# Fitting a minibinder to the helical face of a DUF4166 protein

The chemical problem at this site is that grease and charge sit side by side. The target, a DUF4166 domain-containing protein from Myxococcota, presents leucines, a valine and tryptophans with arginines among them. A binder has to cover the nonpolar surface while accommodating positive charges that are costly to take out of water.

Target sequence: MPAPHCQLAEGAQARAREQPHRAYYLSCVGRWRCELDMRITDTERLRHSEMPLLDRVALRLVSAWPAWLGRLRLDTSVHFEGPVVVHTTRVRWLGLPMMLSVERIEFDDDGRSFTLEGEQRVAPLWWRARAVVGAGEVDEDTEHARYRLTWLGAPLQQSTIRGADALALHQLGPGFEGTQHLRRLSGDLP

Starting minibinder, 65 residues: SFEEVLEELDEDILVKLLKYMMNGASYEEAKEFLENAMKEKGIDVDADELLDYIMKFFPFFVEFQ

The predicted pose of the binder on its target:
Amino acid sequence: MPAPHCQLAEGAQARAREQPHRAYYLSCVGRWRCELDMRITDTERLRHSEMPLLDRVALRLVSAWPAWLGRLRLDTSVHFEGPVVVHTTRVRWLGLPMMLSVERIEFDDDGRSFTLEGEQRVAPLWWRARAVVGAGEVDEDTEHARYRLTWLGAPLQQSTIRGADALALHQLGPGFEGTQHLRRLSGDLP
Amino acid sequence: SFEEVLEELDEDILVKLLKYMMNGASYEEAKEFLENAMKEKGIDVDADELLDYIMKFFPFFVEFQ
């Protein structure tokens, strides 16, 4: 007769395979890069949002970033620290750090939902952290995650779509939109 | 506070000032632009102090001089 521990192991494996939020983030492990792509869609909605004045001005400058200043590069990384996903995003201009965001994602027991908490820091005020708080879920197809978070004091809706060697981020805030087409860094090998 | 002054100055004027500086305006040219905008709004603060405050939040200006 099969031992009871064999049945428990199969049940644990089945539950692991039925936890799409883990499977999704395992597929996202690694380092990714794009050029920052952000645009203003409604200046008046941005102006009347919860975002602080200087952050609103910075976003408007980024959306009109002149070519002669060089490109803003977005790097993101995903890894596990035990049961927690660490998602780190950096924006650089000509190698100089402009922004750092570190988000920790914790999975709920439903195999689908997660919460995130983290911090954003914007140069030169590196000592002043801004809280990031959010929640979301991974779709059953395990290729999409949708979540809402506080970003620079304002609400942001974000969706992520995992392709073969691509990670697409779609960001919707009050009067602004970001679309980031990330490619896996070549040093991580295909 | 300087944040209240910037709100009175108008977000659009602040964007124009920063674009002017991004396109190569000198500190003195940016200061003149800011002084003219403040005069039109009836704002009476030290333009050097306000411009320095603004530049602290836009790192590509940290070494501006």
């Amino acid at each position: 007769m099969p031992a009871p521990h064999c049945q428990l192991a199969e049940g644990a494996q089945a539950r692991a395979r039925e936890q799409p939020h883990r499977a999704y983030y395992l597929s996202c492990v690694g380092r990714w890069r794009c050029e920052l792509d952000m645009r203003i869609t409604d200046t008046e909605r941005l102006r009347h949002s919860e975002m602080p004045l200087l952050d609103r001005v910075a976003l408007r400058l980024v959306s009109a970033w002149p070519a002669w200043l060089g490109r803003l590069r977005l790097d993101t990384s995903v890894h596990f620290e035990g049961p927690v996903v660490v998602h780190t995003t950096r924006v650089r201009w000509l190698g100089l750090p402009m922004m750092l965001s570190v988000e920790r994602i914790e999975f709920d027991d439903d195999g689908r939902s997660f919460t995130l908490e983290g911090e954003q820091r914007v140069a030169p005020l590196w000592w002043r952290a801004r809280a990031v708080v959010g929640a979301g879920e991974v779709d059953e197809d395990t290729e999409h995650a949708r979540y809402r978070l506080t970003w620079l004091g304002a609400p942001l809706q974000q969706s992520t779509i995992r392709g073969a060697d691509a990670l697409a981020l779609h960001q919707l805030g009050p009067g602004f939109e970001g679309t980031q087409h990330l490619r896996r860094l070549s040093g991580d090998l295909p | 506070s300087f944040e209240e002054v910037l709100e009175e100055l108008d977000e659009d004027i602040l964007v124009k000032l920063l674009k002017y500086m991004m396109n190569g305006a000198s500190y003195e040219e940016a200061k003149e632009f800011l002084e003219n905008a403040m005069k039109e709004k009836g704002i009476d603060v030290d333009a050097d102090e306000l411009l320095d405050y603004i530049m602290k939040f836009f790192p590509f200006f940290v070494e501006f001089q």

All structures and binding effects here are computed, and none comes from a measurement. A script picks the changes, and each mutant is made from the running best and compared with it.

## Helix 2 and the loop after it

The first mutant is L14Q, in the binder's helix 2, where Leu14 rests against target Val57. Assessed against the target, it shows a large predicted loss in affinity and is dropped. No reliable bound arrangement emerges, so the reason is an inference: a polar amide probably pays for leaving water and finds no partner on a valine.

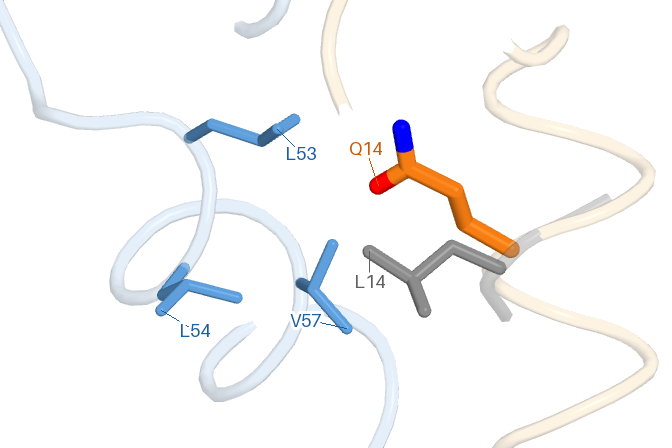
L14Q laid onto the earlier design's pose, with the old side chain gray, the new one orange, and target Leu53, Leu54 and Val57 blue. Each close-up shows one of several predicted models, with close polar atoms joined by dashes; the text follows the consensus of the predictions, so the two can differ.

D12G removes a helix 2 side chain that forms salt bridges with target Arg47 and Arg60. The model estimates that this greatly diminishes binding, so Asp12 stays. The mutant cannot be placed with confidence. Glycine both deletes the charge and tends to loosen helices, and either could be responsible.

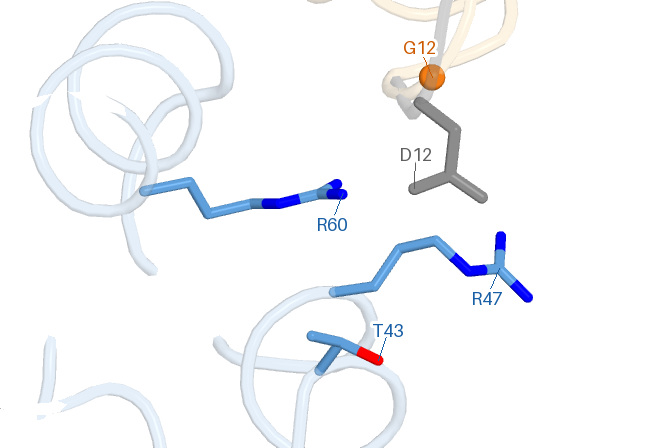
D12G, shown with target Thr43, Arg47 and Arg60.

D12Q offers those same arginines a neutral amide in place of the aspartate. Modeling suggests that the binder again loses much of its affinity, with no trustworthy pose, and the change is discarded. Glutamine is comfortable in helices, so the missing negative charge is the simplest explanation covering both mutants.

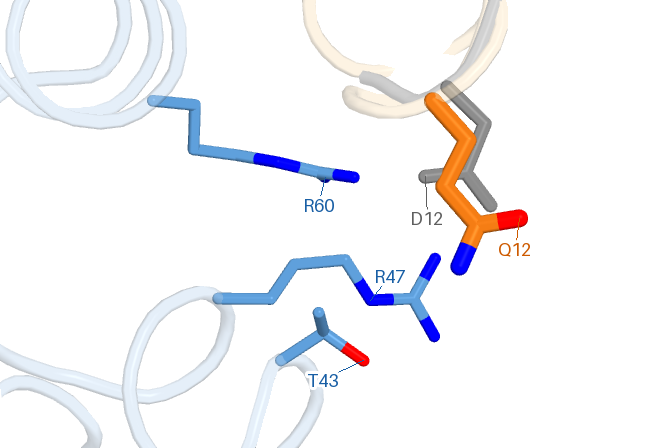
D12Q, shown with target Thr43, Arg47 and Arg60.

G24F puts a ring into the loop after helix 2, where the binder's Gly24 only grazes target Trp68. The predicted result is a large loss in affinity, and glycine is kept. There is no dependable complex to inspect, and the faint original contact does not explain the drop. The loop may need a backbone shape that glycine adopts more easily.

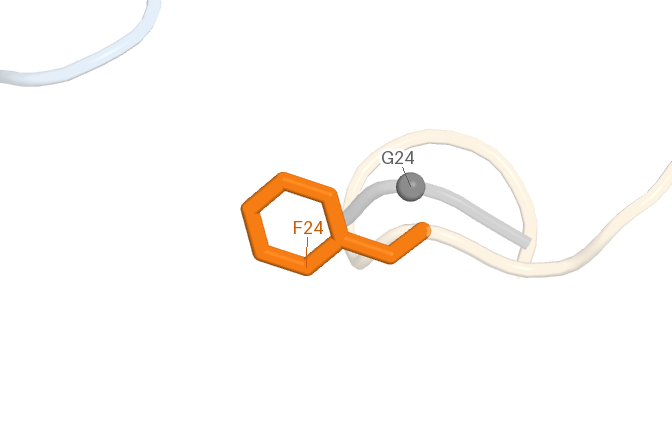
G24F, with no target residue near enough to draw.

## The loop between helices 4 and 5

F58M replaces a binder ring that lies across target Leu54, Val57, Ala58 and Leu61. The model estimates that binding diminishes, so the starting design remains the running best. Methionine only brushes Leu54, although binder Leu14 picks up target Leu53. A flexible chain apparently cannot cover the patch as the broad ring does, despite being hydrophobic.

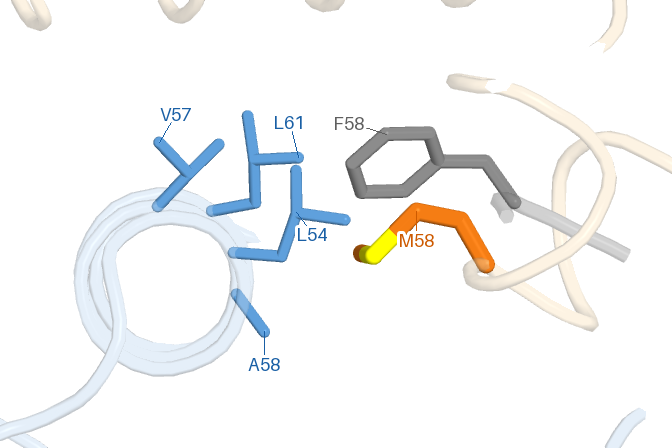
F58M beside target Leu54, Val57, Ala58 and Leu61.

F58R trades the same ring, on the same nonpolar patch, for a positive charge. Modeling suggests that the binder loses affinity, and Phe58 stays. Arginine finds no lasting contact, and binder Phe60 loses target Trp93, while Leu14 again reaches target Leu53. The charged group probably prefers water, leaving the patch uncovered.

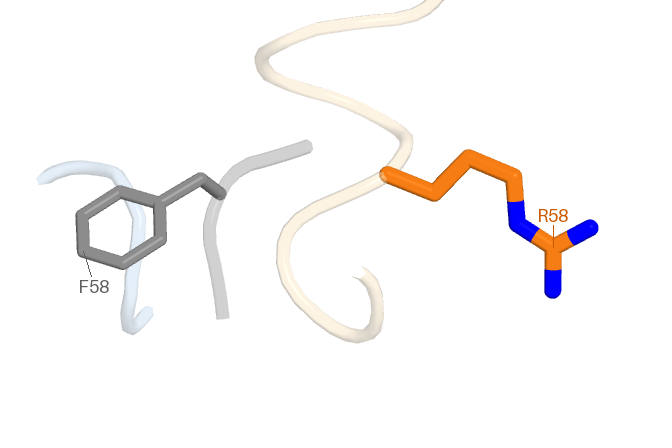
F58R, with the old binder laid onto the new pose and no target residue near enough to draw.

## Helix 1

E3M changes a glutamate in the binder's helix 1 that has no consistent contact with the target. This mutant shows a predicted gain in affinity and becomes the running best. Met3 settles against target Leu54, and binder Leu14 adds contact with target Leu53. The likely benefit is that a nonpolar side chain extends the buried surface onto a leucine where glutamate has little to offer.

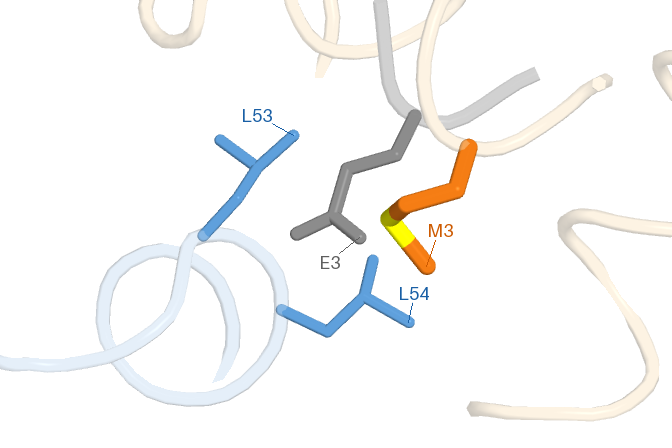
E3M beside target Leu53 and Leu54.

## Helices 4 and 5, and the far end of helix 2

F57L shrinks a residue in the binder's helix 4 that touches target Leu54 and Leu125. The model estimates essentially unchanged binding, and the change is not kept. Leucine holds Leu54 but gives up Leu125, while binder Leu14 and Phe58 lose target Leu53 and Ala58, respectively. New contacts may compensate: binder Met3 meets target Leu53, Phe60 meets Met98, and Phe64 meets Trp93.

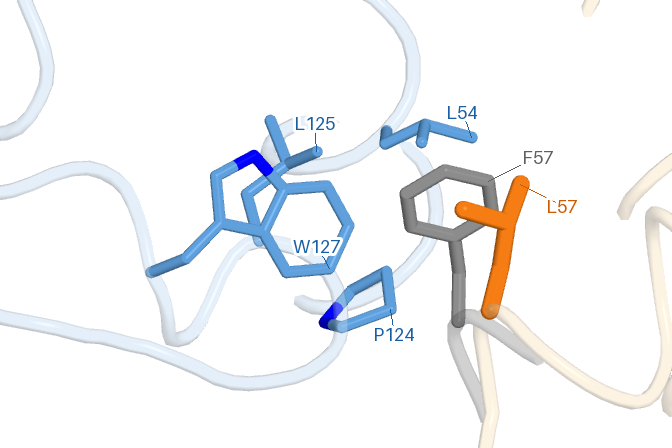
F57L among target Leu54, Pro124, Leu125 and Trp127.

S26T adds a methyl group to a binder loop residue with no stable target contact. Modeling suggests that the binder retains about the same affinity, so the running best stands. Threonine does not engage the target either, as expected for a conservative swap off the interface.

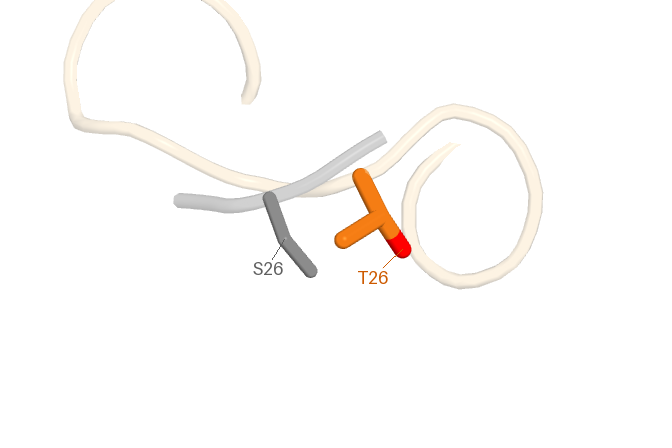
S26T, with no target residue close enough to show.

F60P alters the binder's helix 5, where Phe60 now lies against target Leu61, Trp65 and Trp93. The prediction is no real change in affinity, and the mutant is set aside. Proline keeps only Trp65, so the contacts alone do not explain the tolerance. Its location near the start of the helix, where proline is least disruptive, may help.

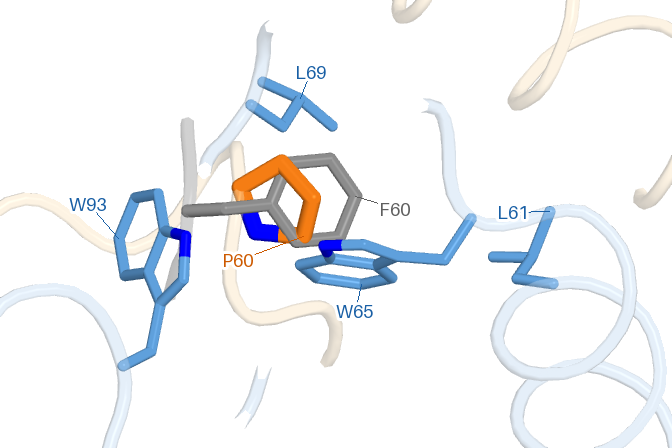
F60P with target Leu61, Trp65, Leu69 and Trp93.

Back on helix 2, K19Q neutralizes a binder lysine that skims target Leu61 and Ala64. The model estimates that this boosts binding, and it joins E3M in the running best. Gln19 sits against Leu61, while binder Pro59 and Phe64 gain contact with target Pro124 and Trp93, respectively. Removing a positive charge beside a nonpolar patch, on a face already carrying arginines, plausibly lets the binder seat more closely.

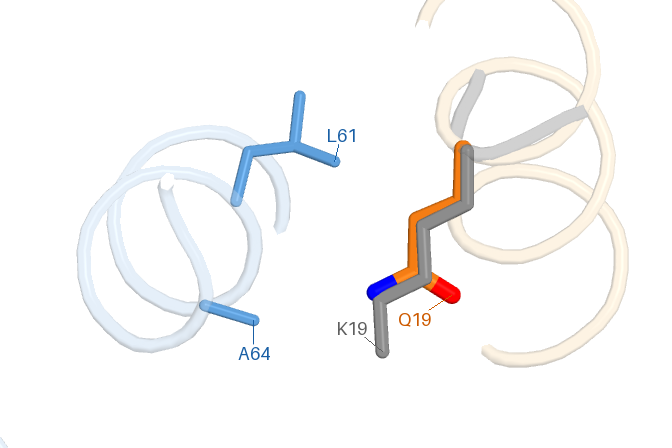
K19Q beside target Leu61 and Ala64.

S26T comes up again on this new background, where the binder's serine still has no steady partner on the target. Modeling suggests that affinity is about the same, and serine is kept. Threonine again adds no contact, which probably accounts for the indifference.

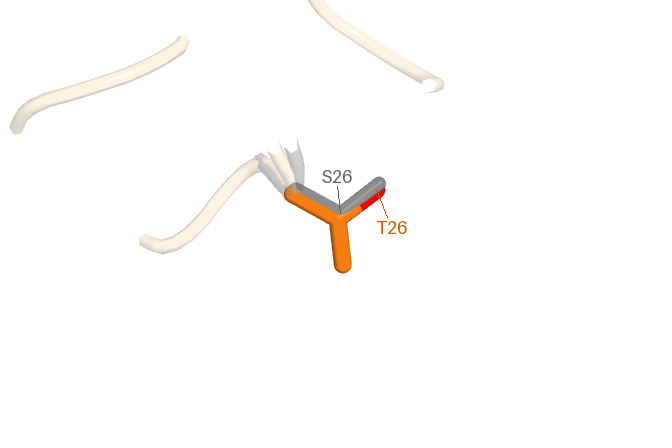
S26T on the later background, with no target residue near enough to draw.

F64A strips the ring from a binder helix 5 residue that leans on target Trp93. Predicted affinity shows no appreciable change, and the running best keeps Phe64. Alanine makes no lasting contact, which suggests that this aromatic pairing near the end of the chain contributes little.

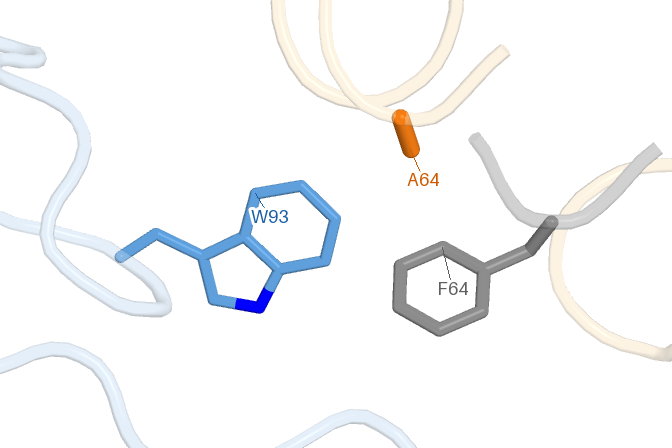
F64A near target Trp93, with the old binder laid onto the new pose.

## The arginine edge and the nonpolar face

D10G changes the binder loop leading into helix 2. Asp10 forms a salt bridge with target Arg47 in the starting design, but hardly reaches it in the running best. The model estimates that the change boosts binding, so it is carried forward with E3M and K19Q. Gly10 only grazes target Leu53, but binder Glu7 now rests on that leucine, and binder Glu11 shifts its packing from Leu53 to target Arg60. A more flexible turn may let these neighbors settle better.

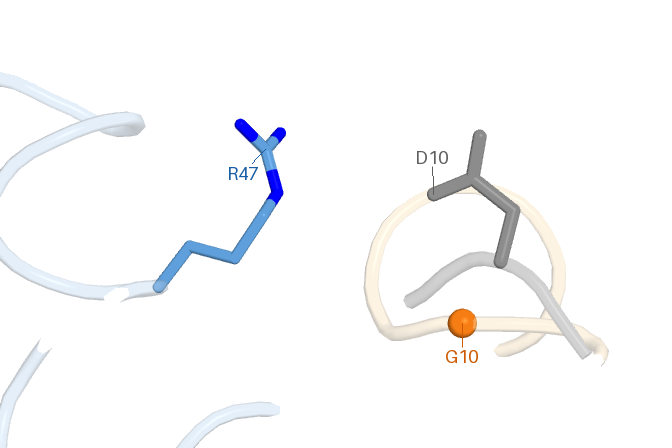
D10G near target Arg47.

E11I puts a branched hydrocarbon in helix 2, where the binder's Glu11 lies against target Arg47, Arg56 and Arg60 and forms salt bridges with Arg56 and Arg60. Modeling suggests that the binder loses a great deal of affinity, and the change is rejected. No convincing pose is found. Isoleucine presumably leaves the clustered arginines short of a countercharge.

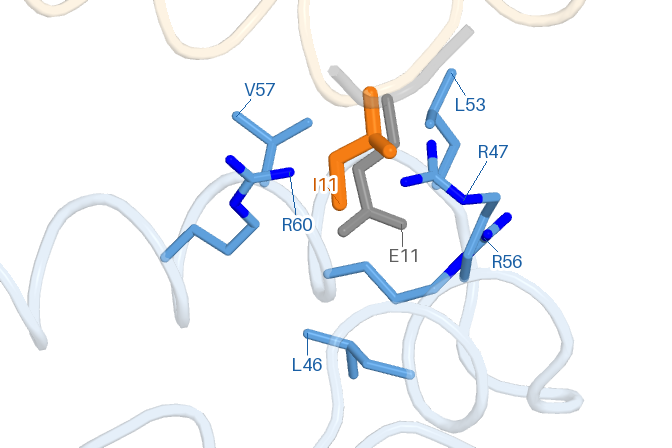
E11I among target Leu46, Arg47, Leu53, Arg56, Val57 and Arg60.

F60V shortens the binder's helix 5 residue that at this stage touches target Trp65, Trp93 and Met98. The mutant shows about the same predicted affinity and is not adopted. Valine contacts target Leu69 and Trp93. Taken with the proline result, this suggests that the area accepts smaller nonpolar side chains in more than one arrangement.

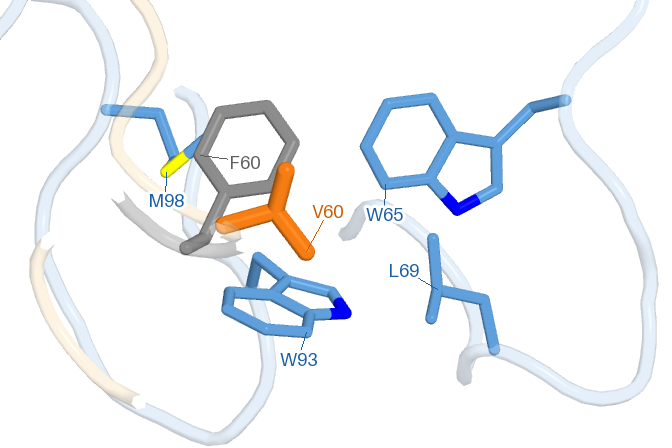
F60V with target Trp65, Leu69, Trp93 and Met98.

E11R reverses the charge of the binder glutamate paired with target Arg56 and Arg60. The model estimates sharply diminished binding, so Glu11 stays. The mutant has no reliable placement. Repulsion is plausible, but neutral isoleucine also fares far worse than glutamate, so losing the salt bridges may be enough.

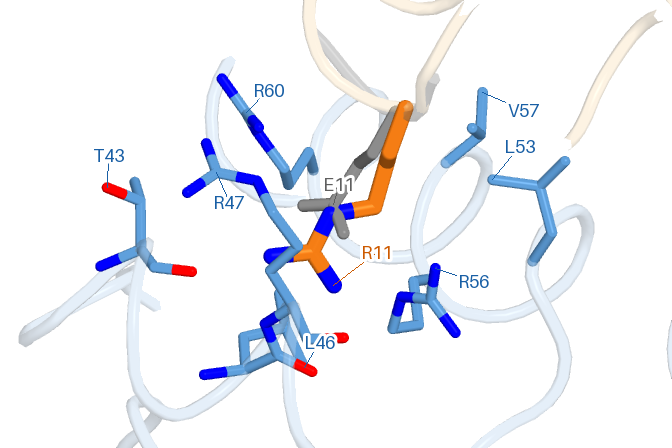
E11R laid onto the earlier design's pose, with target residues including Arg47, Arg56 and Arg60.

F58V places a short, branched side chain in the binder loop where Phe58 now contacts target Ala58, Leu61 and Pro124. Modeling suggests that the binder loses affinity, and the running best is unchanged. Valine makes no sustained contact, probably for lack of reach. Like methionine and arginine, it does not reproduce the ring's coverage.

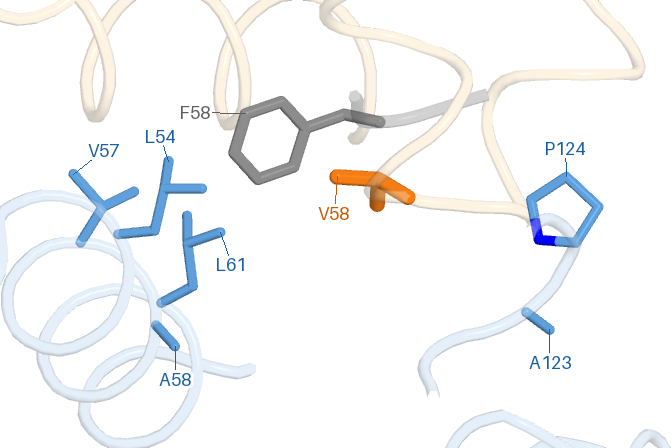
F58V with target Leu54, Val57, Ala58, Leu61, Ala123 and Pro124.

## The interface as a whole

The overall best design carries E3M, D10G and K19Q. It is predicted to bind far better than the starting design, and its interface is modeled with confidence.

Final sequence: SFMEVLEELGEDILVKLLQYMMNGASYEEAKEFLENAMKEKGIDVDADELLDYIMKFFPFFVEFQ

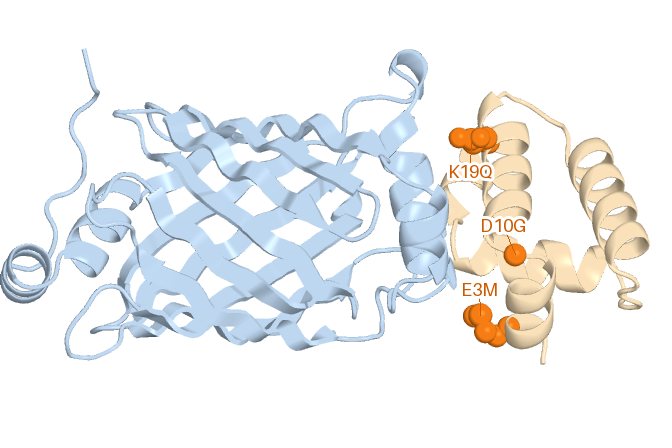
The whole final complex, with the target pale blue, the binder pale orange and the side chains that differ from the start as orange spheres.

The predictions favor a binder that answers the target's arginines with acids. Glu11 and Asp12, at the start of helix 2, together pair with target Arg47, Arg56 and Arg60, and every replacement tried carries a large predicted cost. Beside them, binder Leu14, Val15, Leu18 and Met22 form a nonpolar stripe running from target Leu53 and Val57 to Leu61 and Trp65, although only Leu14 is tested here. Binder position 58 appears to need a broad hydrophobic side chain, with phenylalanine preferred over each alternative tried.

Around that core, the predictions favor methionine at binder position 3 to cover target Leu54, glycine at position 10 in the turn, and neutral glutamine over lysine at position 19. The last two may act indirectly, since neither makes a firm contact in the final complex. Binder positions 57, 60 and 64 each tolerate a smaller nonpolar residue when changed singly, and position 26 takes serine or threonine. The changes to avoid, on these predictions, are removing the negative charge at 11 or 12, making 14 polar, giving up the ring at 58, and putting a bulky residue in place of Gly24.